Client: The target is large ribosomal subunit protein uL10, from the Terrabacteria group.

Target sequence: MNVAILEQKKQQVQEIAEKIKSSVSCVVIDPRGLTVYESTELRKKLHDEGIELKVIKNNISARAAKEAGYEELSDLFVGPSAIAFSPNDAVAPARIIYDFMKKNSKLQVKGGFVEKKIVSVEKLAEVAKLPNRDGMLSMLLSVLQAPLRNLAYAIKQIAEKDTSAEATE

Starting binder: SRAMRRLTRLLERIIDEGRMSPRDRREIERLLREIYGTYSLSEIARFEAELMPRLARRRAAAARRRHQ

The predicted pose of the binder on its target:
């Protein structure tokens, strides 16, 4: 009985440690205060980006983080914790979670790692603002598009423009 | 950071000329692919932090020249 339980816990630790090692980024959150609907929505948004969100017992998470080479991360596993594992996108977990926090202030980020480096909550907030390649393209097009997008459209719109705001100037 | 400089110059030219061709868009995409494949997130963050204000200033300057 005790030997079988110990072996099961060892297997869980190894499994989570491998998930941590194979991830380019992990974000640890305190999920308290989220409704079932909110938790489901967050899990879906993360899953759409290939990110798995798991609630894991703190003693398992702390040992797994230590075995994966992130011993400082173990300190985060106090109180209810969930881990978002991102195998392929270093920014997406922070971005999705941070965007979700804007709408759901009860969600709290405890810390994590990005590109194999442990980062503070403050640094994760900075990472969350970083564009991925598609986000950078979108930002650049937005900066550029007013003159380009609007040249052809503005010619067409000159006849239809709301002149009340401009005519009084 | 050759790709970063190329991208910056391309974006500034597009702002100065006030037009972006489909070829320019493809080149932007190619350069972004290279940048995200080559540089760390810290380097990309630094690049973005310098780039966005520079483009905004360039766009304001270009708008003033056209108004005159």
């Amino acid at each position: 009985m005790n030997v079988a339980i110990l072996e099961q816990k060892k297997q869980q630790v190894q499994e989570i440690a491998e998930k941590i090692k194979s991830s380019v980024s992990c974000v640890v959150i305190d999920p308290r205060g989220l409704t079932v609907y909110e938790s489901t929505e967050l899990r879906k948004k993360l899953h759409d980006e290939g990110i798995e969100l798991k609630v894991i017992k703190n003693n398992i998470s702390a040992r797994a983080a230590k075995e994966a080479g992130y011993e400082e991360l173990s300190d985060l596993f106090v109180g209810p914790s969930a881990i978002a594992f991102s195998p392929n996108d270093a920014v997406a977990p922070a971005r999705i979670i941070y965007d979700f926090m804007k709408k759901n202030s009860k969600l709290q980020v405890k810390g994590g790692f990005v590109e194999k480096k442990i980062v503070s909550v403050e640094k994760l907030a900075e990472v969350a603002k970083l564009p991925n390649r598609d986000g950078m393209l979108s930002m650049l097009l937005s900066v550029l598009q007013a003159p380009l997008r609007n040249l052809a459209y503005a010619i067409k719109q000159i006849a239809e423009k709301d002149t009340s705001a401009e005519a009084t100037e | 950071s050759r790709a970063m400089r190329r991208l910056t110059r391309l974006l500034e030219r597009i702002i100065d000329e006030g037009r972006m061709s489909p070829r320019d868009r493809r080149e932007i995409e190619r350069l972004l692919r290279e940048i995200y494949g080559t540089y760390s997130l810290s380097e990309i963050a630094r690049f973005e932090a310098e780039l966005m204000p520079r483009l905004a200033r360039r766009r304001a300057a270009a708008a003033r020249r056209r108004h005159q």

Consultant: All the structures and binding changes here are computed by a model, not measured.

Client: What does L41V do in the binder's third helix?

Consultant: Predicted affinity rises, and this variant becomes the working design. Valine keeps leucine's contacts with target V91, E115 and L130, including a backbone hydrogen bond to E115, and adds V114 and V127. The shorter side chain probably nestles better into this largely hydrophobic patch. Nearby, binder I44 replaces A45 against target L130.

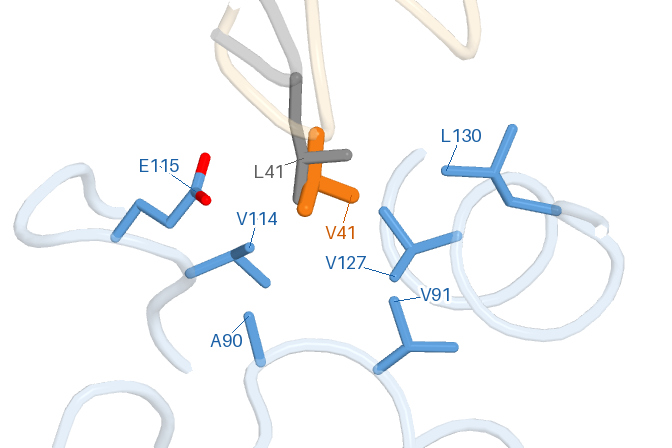
L41V, with the old side chain gray, the new one orange, and target residues including V91, V114 and V127 blue. Dashes in these pictures mark polar contacts in a single prediction; the description keeps to bonds found in a majority of the models.

Client: And R59F, further along that helix?

Consultant: Predicted affinity falls sharply. Arginine lies against target V143 and hydrogen-bonds to its backbone, a bond phenylalanine's side chain cannot make. That may be the cost, though the variant has no reliable placement.

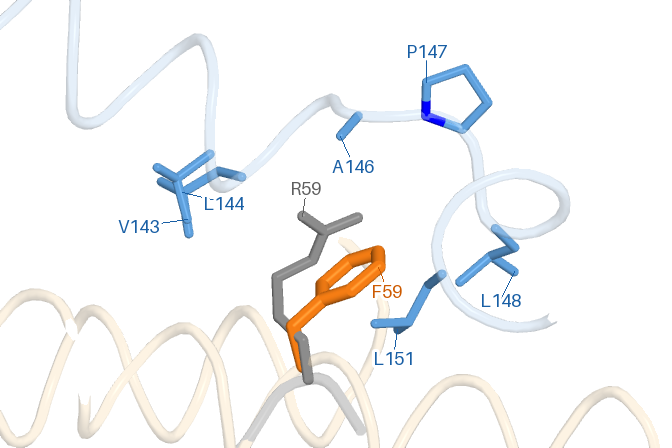
R59F overlaid on the earlier pose, near target V143 and A146.

Client: What about Y36E in the second helix?

Consultant: It brings a large fall in predicted affinity. Tyrosine rests on target N132, R133 and M136 and hydrogen-bonds to the backbone of P131. Glutamate gives no dependable pose, plausibly because the ring's packing is gone.

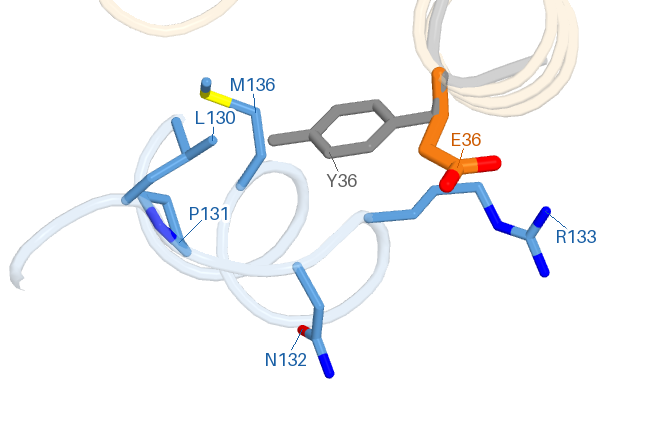
Y36E overlaid on the earlier pose, near target P131, R133 and M136.

Client: And Y36V?

Consultant: Again predicted affinity falls steeply, and the binding mode is uncertain. Being hydrophobic seems insufficient: valine is probably too short to cover target N132, R133 and M136.

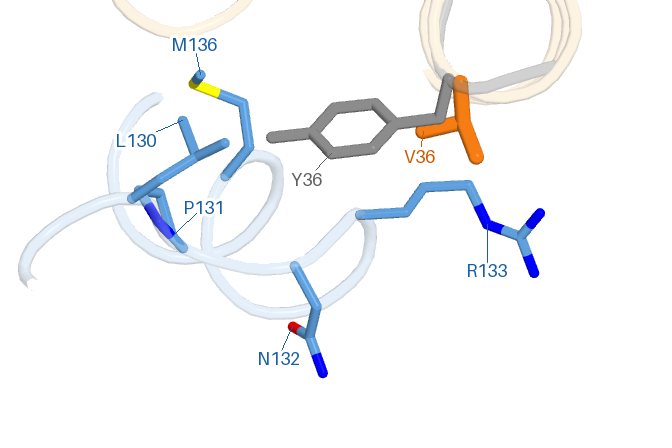
Y36V overlaid on the earlier pose, near target N132, R133 and M136.

Client: Suppose Y36E comes with A60F?

Consultant: Predicted affinity falls far below the working design's. Binder A60, in the third helix, has no stable target contact, and a ring there does not make up for the one removed at 36. No convincing complex emerges.

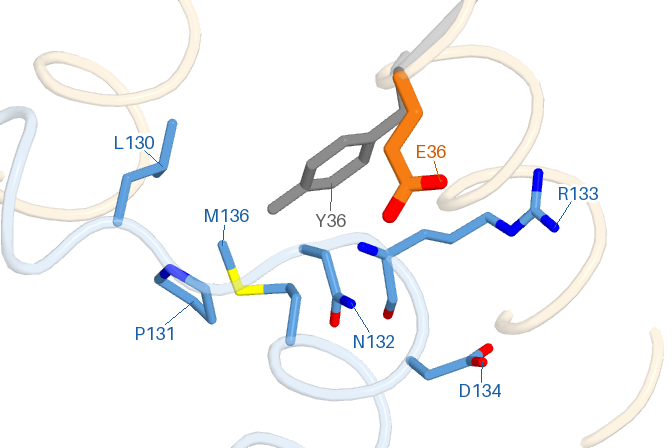
Y36E from the paired variant, overlaid on the earlier pose near target R133 and M136.

Client: How about R46E with E48R, in the third helix?

Consultant: Predicted affinity rises, and both are carried forward. Binder R46 sits near the like-charged target K123, whereas E46 forms a salt bridge with it. Binder R48 keeps glutamate's packing on target M136 and M139 and adds a salt bridge to E126. Better charge matching is the likely reason, though neither substitution can be credited alone.

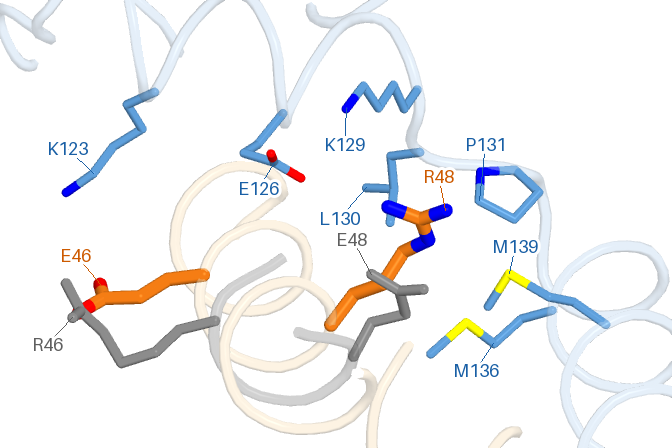
R46E and E48R with target K123, E126, M136 and M139.

Client: What happens with R59P and R64V?

Consultant: There is a steep fall in predicted affinity, with no trustworthy pose. Proline cannot supply arginine's hydrogen bond to target V143 and may distort the third helix. Binder R64 makes no lasting contact, so R59P is the likelier cause.

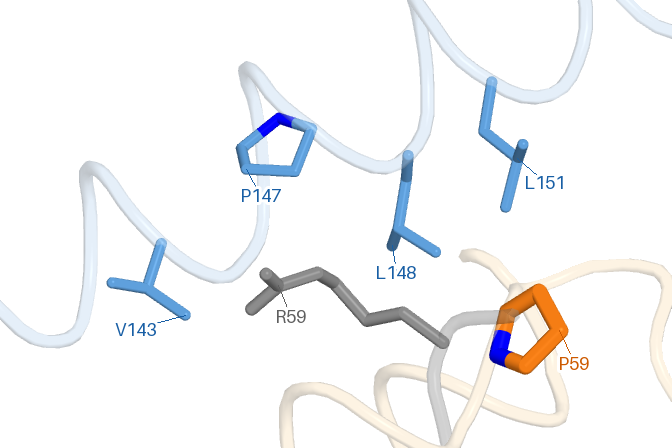
R59P overlaid on the earlier pose, near target V143 and P147.

Client: And R48W?

Consultant: Predicted affinity falls. Tryptophan retains target M136 and M139 and reaches P131 and L140, but the salt bridge to E126 goes, and binder M52 loses target M139. The added bulk apparently does not repay those losses.

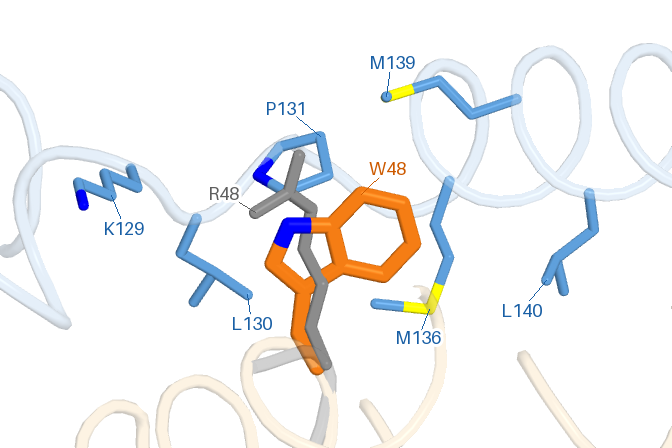
R48W near target P131, M136 and M139, with the old binder overlaid on the new pose.

Client: What about Y36F with S42V?

Consultant: The pair raises predicted affinity and joins the working design. Phenylalanine still covers target N132, R133 and M136, so the hydrogen bond to P131 looks dispensable. In the third helix, serine only grazes the target, while valine settles against its V114. Either substitution could account for the gain.

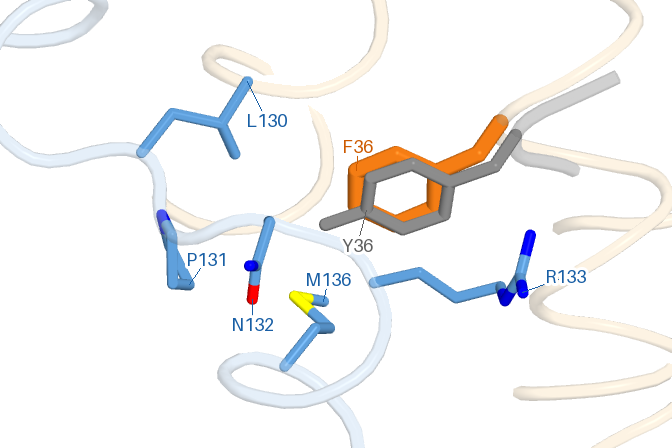
Y36F with target P131, N132, R133 and M136.

Client: And S40A with M52L?

Consultant: Predicted affinity is essentially unchanged, so the working design stays. Binder loop position 40 only brushes target E115 either way. In the third helix, leucine keeps methionine's contact with target M139 but loses V143, with no evident net cost.

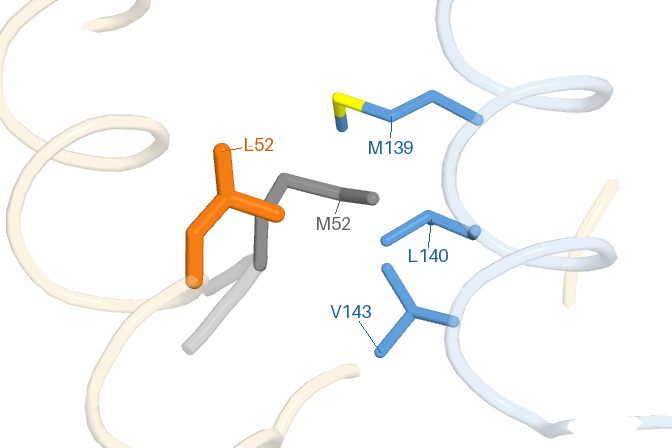
M52L with target M139, L140 and V143.

Client: How does L32M fare in the second helix?

Consultant: It lowers predicted affinity. Leucine touches target R133, M136, L137 and L140. Methionine misses L137, and binder R48 loses target M136. Leucine's branched shape seems to fit this surface better.

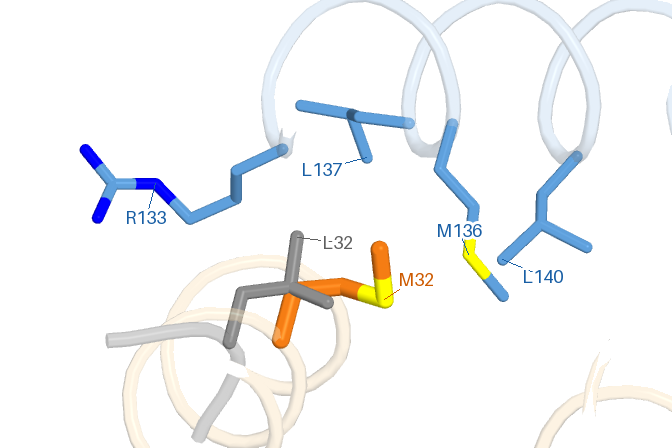
L32M with target R133, M136, L137 and L140.

Client: What about S40N with F47E?

Consultant: Predicted affinity falls heavily, and the binder cannot be placed with confidence. Binder S40 hardly meets the target, but F47, in the third helix, leans on target M136. A charge at that hydrophobic contact is the likelier problem, although the effects are not separated.

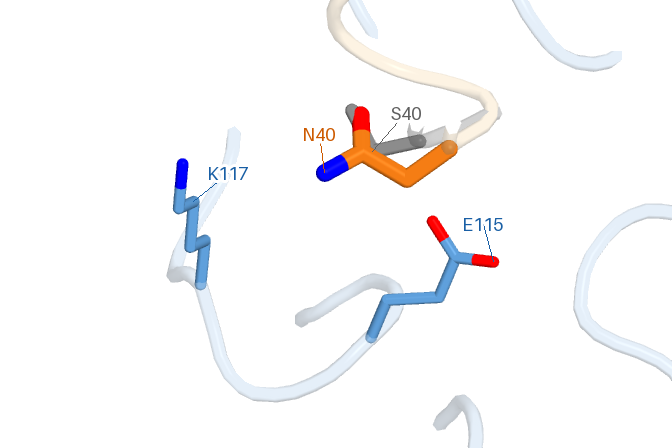
S40N overlaid on the earlier pose, near target E115 and K117.

Client: And V42E?

Consultant: The fall in predicted affinity is large. Glutamate trades valine's contact with target V114 for V119 and K123, even forming a salt bridge with the lysine. These contacts do not readily explain so great a loss.

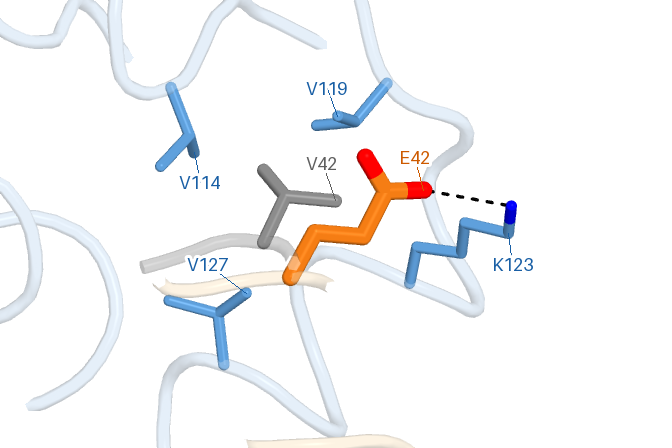
V42E with target V114, V119 and K123.

Client: What do M20L and R48Q do together?

Consultant: Predicted affinity falls. In the binder's first loop, methionine rests on target L141, which leucine only skims. Glutamine at 48 gains a hydrogen bond to the backbone of target K129 but loses M139. Thinner packing at either site could be responsible.

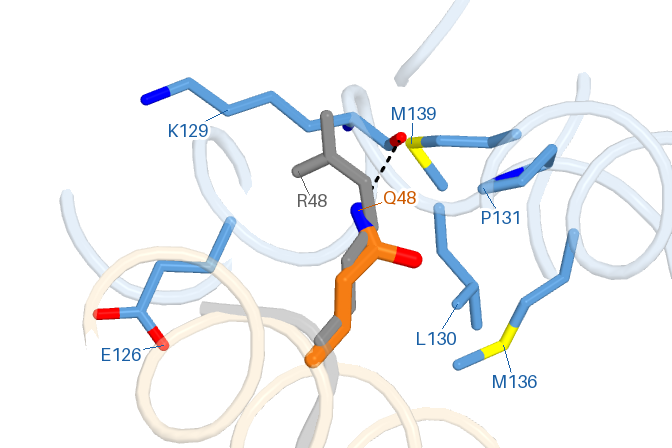
R48Q with target K129, M136 and M139.

Client: And V41I with R48L?

Consultant: Predicted affinity drops a long way, leaving no reliable pose. Isoleucine adds bulk where valine meets target V91 and V114, and leucine lacks arginine's reach and charge beside target M136 and M139. Their shares of the loss are unclear.

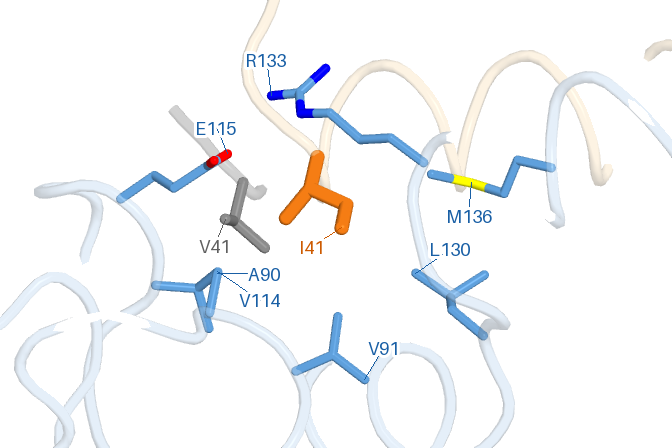
V41I with target V91, V114, E115 and L130.

Client: How about V41N with R59Y?

Consultant: A sharp fall in predicted affinity follows. Asparagine brings a polar group to the target's V91, V114 and V127 patch, while tyrosine replaces the arginine that bonds to target V143. Both could hurt, but the pose is too uncertain to tell.

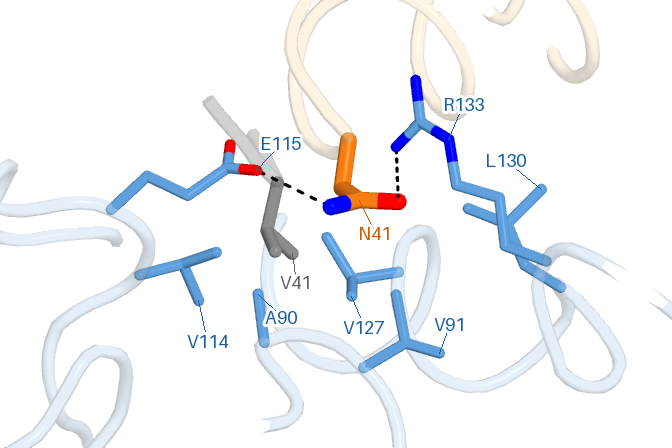
V41N with target V91, V114 and V127.

Client: And V41I with R48Y?

Consultant: Predicted affinity falls. Isoleucine adds target A90 and L130 to valine's contacts, and tyrosine adds target L130 and P131 to arginine's. The contacts alone do not explain the decline; touching more residues need not mean fitting better.

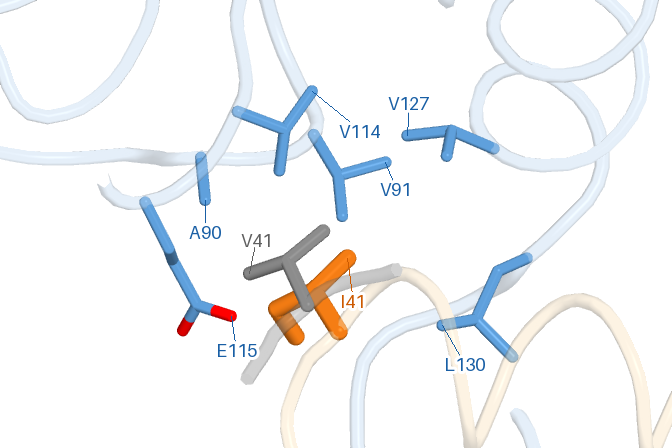
V41I with target A90, V91, V127 and L130.

Client: What about G18M with R48L?

Consultant: Predicted affinity falls greatly, with no well-defined complex. Binder G18 has no consistent target contact, though glycine may help its loop turn. Both variants containing R48L fare very poorly, which suggests, without isolating it, that leucine serves worse than arginine beside target M136 and M139.

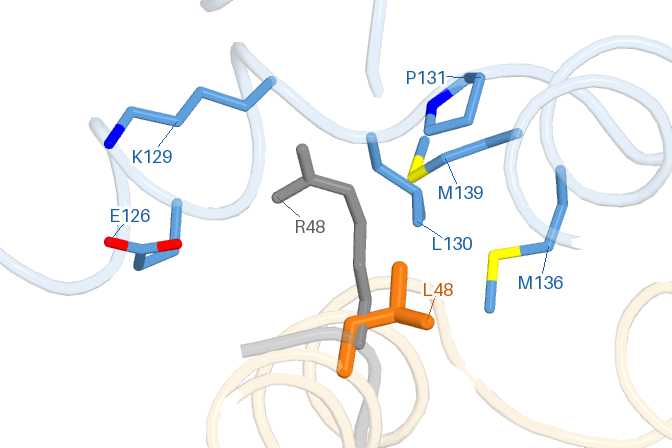
R48L overlaid on the earlier pose, near target E126, M136 and M139.

Client: And L11V with F47I?

Consultant: This pair cuts predicted affinity severely. Binder L11, in the first helix, contacts target L140 and L144, and binder F47 contacts target M136. Smaller, beta-branched residues may fall short of those partners and suit helices less well, but there is no dependable pose to check.

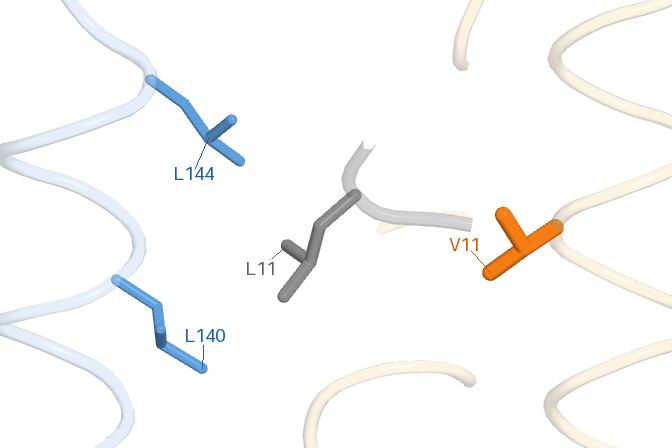
L11V overlaid on the earlier pose, near target L140 and L144.

Client: Which design comes out best overall?

Consultant: The one carrying Y36F, L41V, S42V, R46E and E48R. Its predicted affinity is far above the starting binder's, and its interface is confidently modelled.

Its sequence: SRAMRRLTRLLERIIDEGRMSPRDRREIERLLREIFGTYSVVEIAEFRAELMPRLARRRAAAARRRHQ

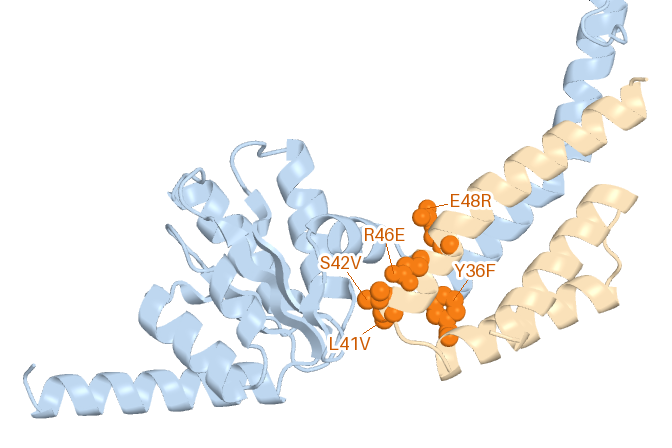
The whole final complex, with the target pale blue, the binder pale orange and side chains that differ from the start as orange spheres.

Client: So what does this target want from a binder?

Consultant: The predictions favor hydrophobic coverage of the target helix from R133 to L144, supplied by binder L11, I14, I15, M20, L32, F36, F47 and M52. They prefer leucine to methionine at 32, and an aromatic ring at 36, where the hydroxyl appears optional. Against the target's V91, V114 and V127 patch, they favor compact valine at binder 41, with another valine at 42.

Among charged residues, they favor binder E46 opposite target K123, together with R48, which lies on target M136 and M139, although its salt bridge to E126 does not persist in the final model. Binder 59 is best left as arginine, hydrogen-bonded to the backbone of target V143.

They argue against removing the ring at 36, glutamate at 42 and tryptophan at 48. Paired substitutions also caution against replacing V41, F47 or R48, even where the new side chain makes extra contacts.